# Substitutions in a minibinder against a putative acetyltransferase

The binder covers a mixed surface on a putative acetyltransferase from Bacillota: a set of strands bearing aromatic and charged side chains, flanked by an acidic helix and by loops. The structures and outcomes described here all come from model predictions, not from experiments.

Target sequence: MSIYIESVDSFNINEVKNLKIAKKQFHFIETITDCLNEAMKSSQWHPIAIYKGNIVVGFAIYGCFGENKETWIDRILIDEQHQRKGYGREAMKLLINLVLNKYDINTIYLSIVRNNDIARALYEELGFRYTSIDDLNGELIFKYNKH

Starting binder, 94 residues: MKFEFDKILPQPLGEPIILHVEVDVFDDGTVEVRLTRVETGELLYRARGERKDGEVHIEDLKETDNPIMLKFVRKLIYAGQNKDYDLIEELRNR

Structure prediction before any mutation:
């Protein structure tokens, strides 16, 4: 029930690194440690921890790029022991609100691998629509427009 | 080992760009990737990855703020570092 999100910091970084990612998620994304190392070198990517109560149950990253404020949510991952409990849905709702307000923008992009029907159904339910554009890795680019 | 190919860079907020992609995989595990604009020869992004203490370190030699290029080059660097040449070829053909 009480899902919340916080920036990754020195207090939670080890718990984030210890998240257990399903093998299928591993094939489509970098490791969490690699994502964190890249974020520490970039002012554009912001890693977050997803909490259920006092426990880190997931990880995501978001970023805003260029003068047009092209805003992306990326690499939302839920620990395999915590999957299918609605945590991804709740975290995405919080993330959408966070980035819309933080950057004062109307549009959010994300991408999903072609055969991830569960993620596609979730994002479409949340209001994301396929753009008919695939990224350079062959992932489907979806966008959310604020009403 | 060297991979060289062109790809169309889609842009949600602009016109597509034709990219020339170069991937160099060196014997010591260093990987270098360059993205240039075919029409002008302009260098758009250049990154180098190396492995230190079991971790991947990526250095931008020519920066970009384009997230699609960032994600693509990162994947090429990890593929090259793992000598996963089949993955590089798949990315070429996607």
């Amino acid at each position: 029930m009480s899902i919340y999100i916080e920036s990754v910091d020195s207090f939670n970084i080890n718990e984030v690194k210890n998240l257990k990612i399903a093998k299928k998620q591993f094939h489509f994304i970098e490791t969490i440690t690699d994502c964190l190392n890249e974020a520490m070198k970039s002012s554009q990517w912001h890693p977050i921890a997803i909490y259920k109560g006092n426990i880190v149950v997931g990880f995501a990253i978001y970023g805003c790029f260029g003068e047009n404020k092209e805003t992306w949510i990326d690499r939302i991952l839920i620990d395999e022991q915590h999957q299918r409990k609605g945590y991804g849905r709740e975290a995405m709702k919080l993330l959408i609100n966070l980035v819309l307000n933080k950057y004062d923008i109307n549009t959010i992009y994300l991408s999903i691998v072609r055969n991830n029907d569960i993620a596609r159904a979730l994002y479409e339910e949340l209001g994301f629509r396929y753009t008919s554009i695939d990224d350079l890795n062959g992932e489907l680019i979806f966008k959310y427009n604020k009403h | 080992m060297k991979f060289e190919f062109d790809k169309i860079l889609p842009q949600p907020l602009g016109e597509p760009i034709i990219l020339h992609v170069e991937v160099d995989v060196f014997d010591d595990g260093t990987v270098e990737v360059r993205l240039t604009r075919v029409e002008t020869g302009e260098l758009l992004y250049r990154a180098r990855g190396e492995r230190k203490d079991g971790e991947v370190h990526i250095e931008d030699l020519k920066e970009t703020d384009n997230p699609i290029m960032l994600k693509f080059v990162r994947k090429l660097i990890y593929a090259g570092q793992n000598k996963d040449y089949d993955l590089i070829e798949e990315l070429r053909n996607r």

Each step tests a substitution in the working design, the best binder up to that point, which is replaced only when a variant surpasses it.

## D65->V

Predicted binding after D65->V is greatly reduced. This loop aspartate only grazes target Q44, F65 and G66, and valine grazes Q44 and F65. Elsewhere, binder P67 and L70 reach target W45, but binder Y78 loses target E30 and D34, and binder L91 loses target N137. Removing the carboxylate may disturb how the adjacent helix sits.

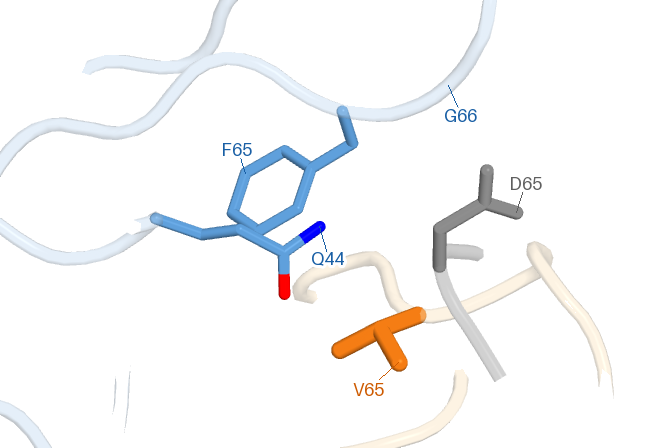
D65->V near target Q44, F65 and G66, with the old side chain gray, the new one orange and target residues blue. Here and below, any dashes link polar atoms that lie close in one sampled model; the description keeps to bonds found in a majority of the models.

## I58->L

I58->L in the binder leaves predicted binding about as it is. On strand 5, isoleucine lies against target E38, and its backbone hydrogen-bonds to target K41. Leucine keeps no persistent contact, so these interactions appear dispensable, and I58 stays.

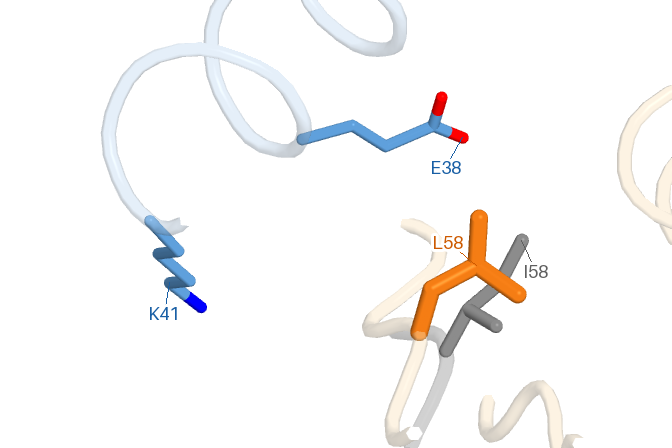
I58->L beside target E38 and K41.

## I68->V

For the binder carrying I68->V, predicted association is strongly disfavored relative to the working design. Both side chains, on helix 1, meet target W72, D135 and L136. Binder P67 and L70 gain target W45, while binder P10 loses target L136 and binder E55 loses target N37. Valine is one carbon smaller and probably underfills this largely hydrophobic site.

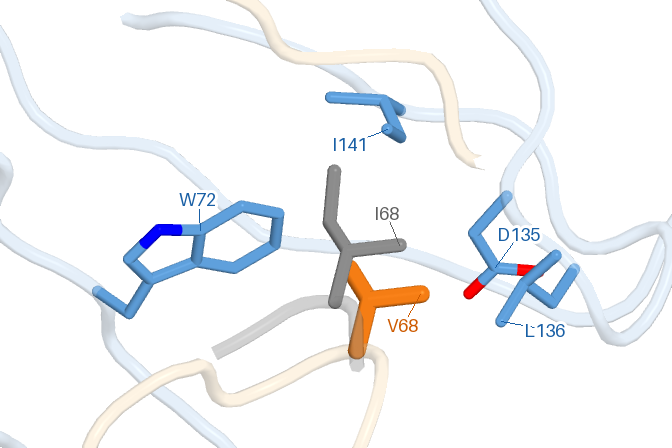
I68->V among target W72, D135, L136 and I141.

## Y78->E

The predicted effect of Y78->E is to reduce binding. The helix 1 tyrosine rests on target E30 and D34, whereas glutamate merely brushes target H27 and I29. Repulsion from the acidic pair is a plausible cause, and new contacts from binder L13, D65 and P67 do not compensate.

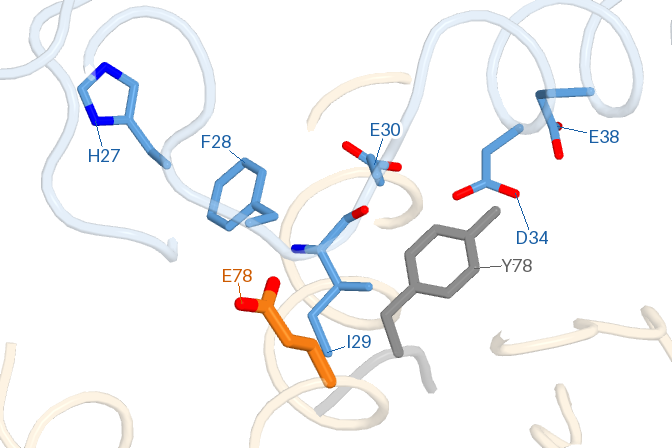
Y78->E with target H27, F28, I29, E30, D34 and E38.

## K7->L

K7->L weakens predicted binding. On strand 1, lysine and leucine both lie against target L136, and binder K75 even gains a contact with target F28. The contacts do not explain the decline.

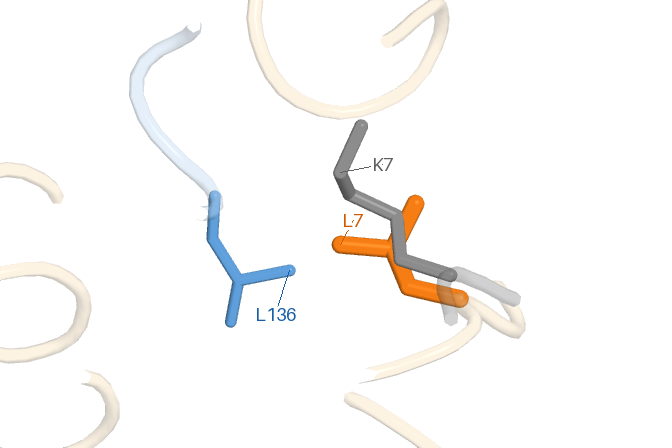
K7->L next to target L136.

## F72->R

Predicted binding after F72->R is greatly reduced. The helix 1 phenylalanine covers target L136, but with arginine the complex cannot be modelled reliably. A charged group probably fits poorly where a nonpolar ring met a leucine.

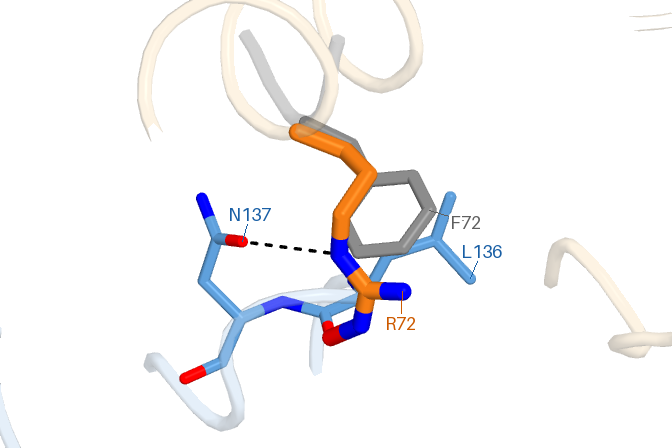
F72->R near target L136 and N137.

## D65->E

D65->E in the binder leaves predicted binding essentially unchanged. The longer acid turns aspartate's glancing contact into packing against target G66 and a hydrogen bond to its backbone. Set beside the valine result, this suggests that an acidic or polar side chain matters more than its reach. D65 is retained.

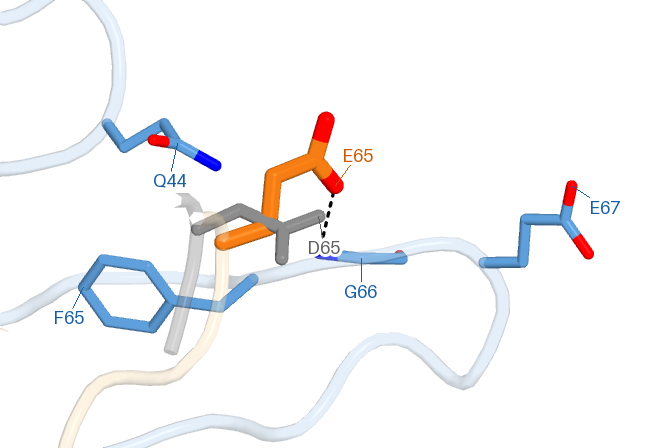
D65->E with target Q44, F65, G66 and E67.

## P67->Y

For the binder carrying P67->Y, predicted association is favored over the working design. Proline, early in helix 1, contacts target F65 and W72. Tyrosine keeps both, extends to target W45 and D74, and hydrogen-bonds to D74; binder K71 also gains a salt bridge with target E139. A ring tipped with a hydroxyl seems well matched to an aromatic cluster with an acid at its edge. Y67 enters the working design.

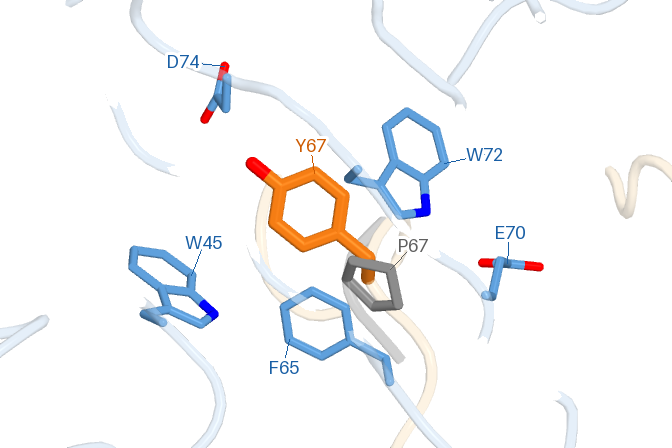
P67->Y among target W45, F65, E70, W72 and D74.

## K75->H

The predicted effect of K75->H on binding is negligible. The helix 1 lysine lies against target N137. Histidine preserves that contact, hydrogen-bonds to N137 and reaches target I29, but the additions bring no clear benefit, and K75 stays.

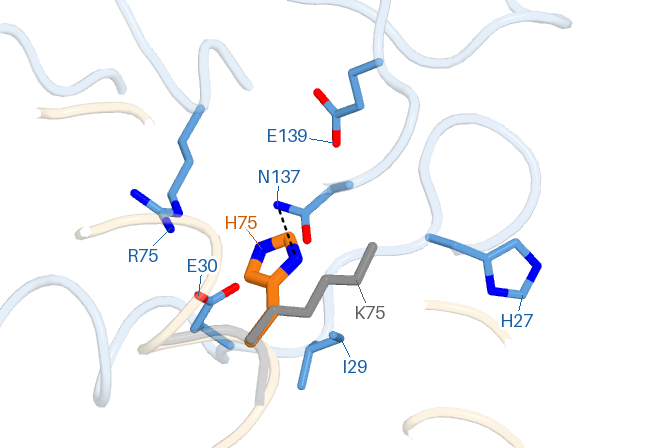
K75->H with target H27, I29, E30, R75, N137 and E139.

## Y78->W

Y78->W has no appreciable effect on predicted binding. Tyrosine now contacts target I29 as well as E30 and D34. Tryptophan keeps only I29, and binder K71 loses its salt bridge with target D74. Packing against the acidic pair therefore seems optional. The tyrosine is kept.

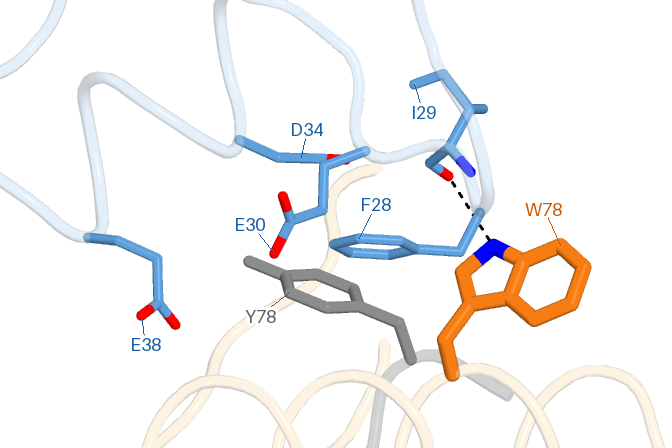
Y78->W with target F28, I29, E30, D34 and E38.

## Y78->R

Predicted binding after Y78->R is about the same. Arginine retains the contact with target I29 and trades tyrosine's packing against target E30 and D34 for a salt bridge with D34. This acidic patch appears to accept an aromatic or basic partner, although it disfavored glutamate on the starting design. Y78 again stays.

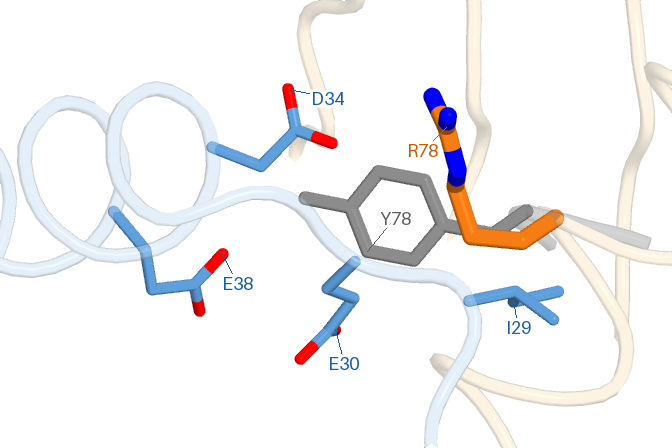
Y78->R with target I29, E30, D34 and E38.

## P10->E

P10->E in the binder strengthens predicted binding. The loop proline sits against target I133 and L136, whereas glutamate only skims target I133 and D134. Meanwhile, binder L19 on strand 2 comes into contact with target L136. Glutamate's own contacts do not account for the gain; removing the rigid proline may let the loop and nearby strand settle more favorably. E10 joins Y67 in the working design.

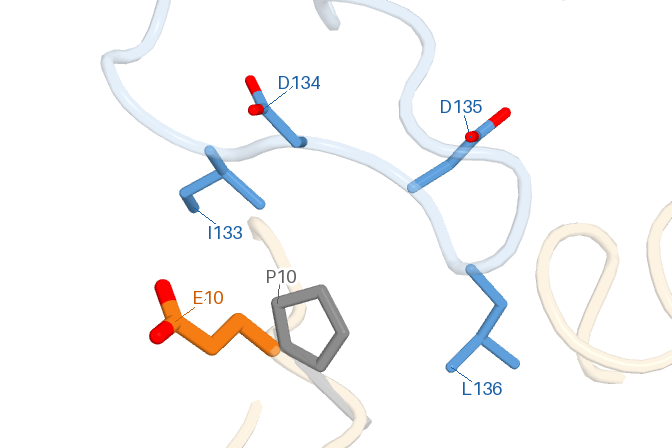
P10->E beside target I133, D134, D135 and L136.

## E55->G

For the binder carrying E55->G, predicted association is on par with the working design. Glycine on strand 5 gives up glutamate's hydrogen bond to target N37 and has no lasting contact. The backbone of binder I58 bonds to target K41, and binder K71 is no longer close to the like charge of target R75. Either the lost bond contributes little or these shifts offset it. E55 is retained.

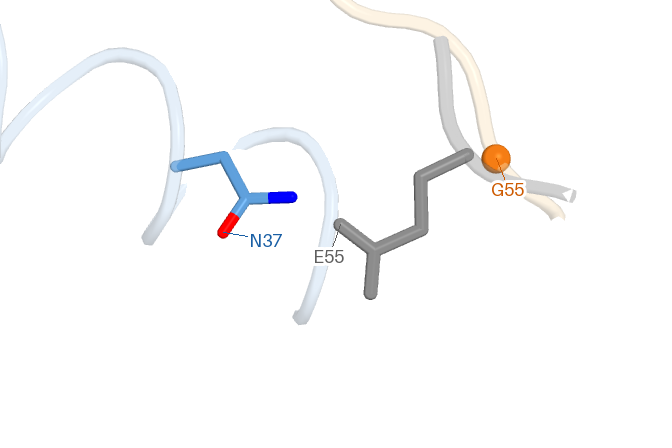
E55->G near target N37.

## Y67->K

The predicted effect of Y67->K is to reduce binding. Lysine still touches target W45, F65 and W72, and replaces the hydrogen bond to target D74 with a salt bridge, while binder N82 loses target I29. A flexible chain probably fills the aromatic cluster less well than a flat ring, even with a complementary charge. Y67 stays.

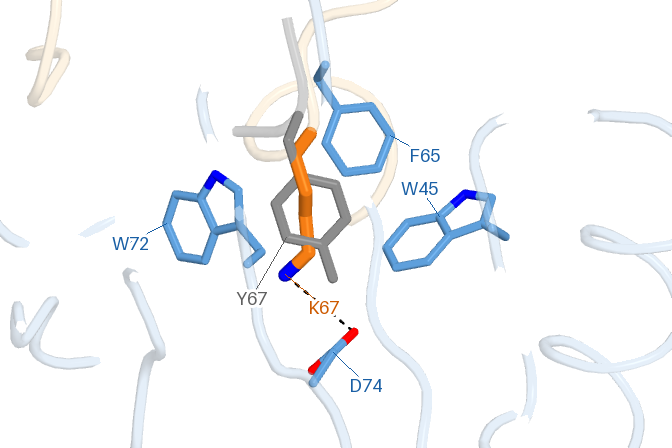
Y67->K among target W45, F65, W72 and D74.

## R94->Q

R94->Q has little effect on predicted binding. The C-terminal arginine lies across target N137 and G138 and hydrogen-bonds to the N137 backbone. Glutamine makes only marginal contact with N137, and binder L13 and N82 lose target E70 and I29, respectively. These peripheral interactions seem to carry little weight. R94 is kept.

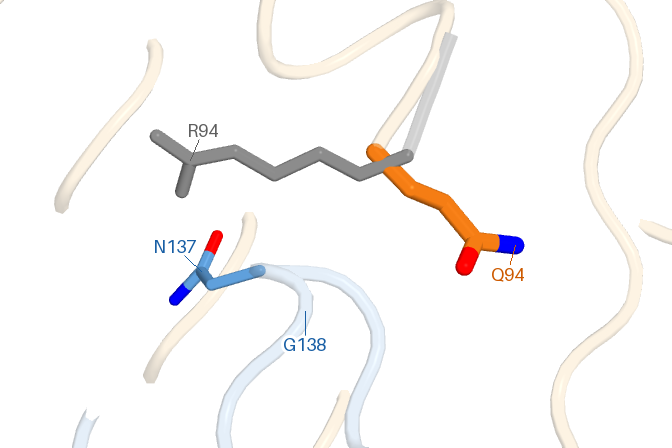
R94->Q near target N137 and G138.

## R74->Y

Predicted binding after R74->Y is roughly unchanged. The helix 1 arginine packs against target E38 and forms a salt bridge with it. Tyrosine keeps the packing alone, and the backbone of binder I58 bonds to target K41. The charge pair appears replaceable, and R74 stays.

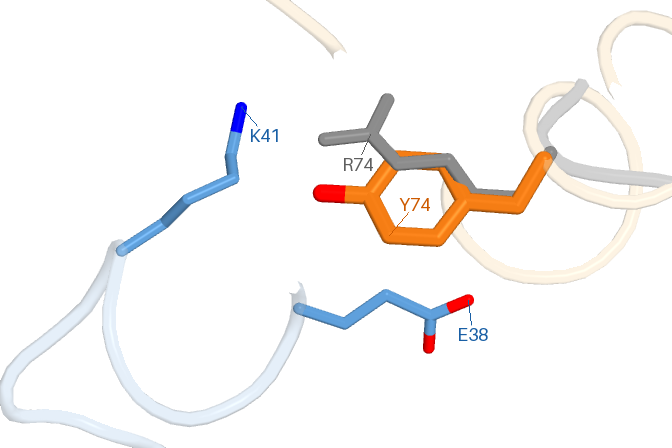
R74->Y beside target E38 and K41.

## Final design

The best design carries P10->E + P67->Y. It is predicted to bind far better than the starting binder, and its interface is modelled with confidence.

Final sequence: MKFEFDKILEQPLGEPIILHVEVDVFDDGTVEVRLTRVETGELLYRARGERKDGEVHIEDLKETDNYIMLKFVRKLIYAGQNKDYDLIEELRNR

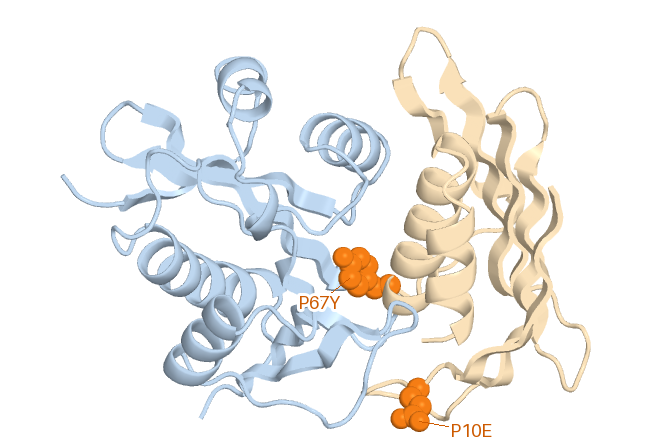
The whole final complex, with the target pale blue, the binder pale orange and the side chains that differ from the start as orange spheres.

## What the predictions favor

Helix 1 of the binder carries the center of the interface. At position 67, the predictions favor tyrosine over proline or lysine, with its ring among target W45, F65 and W72 and its hydroxyl at target D74. They favor a full-sized hydrophobic side chain at 68 and a nonpolar ring at 72, both against target L136, which binder K7, L9 and L19 also surround. Binder K71 pairs with target D74 and E139 and hydrogen-bonds to target S111, although its importance is untested.

In the binder's loops, the predictions favor glutamate over proline at 10 and either acid at 65. Position 78 accepts tyrosine, tryptophan or arginine, while positions 55, 58, 74, 75 and 94 each tolerate the one alternative tried. Additional polar contacts at 65, 75 or 78 bring no clear predicted gain.

The choices to avoid, on these predictions, are valine at 65 or 68, arginine at 72, lysine at 67, leucine at 7, and an acid at 78 facing target E30 and D34.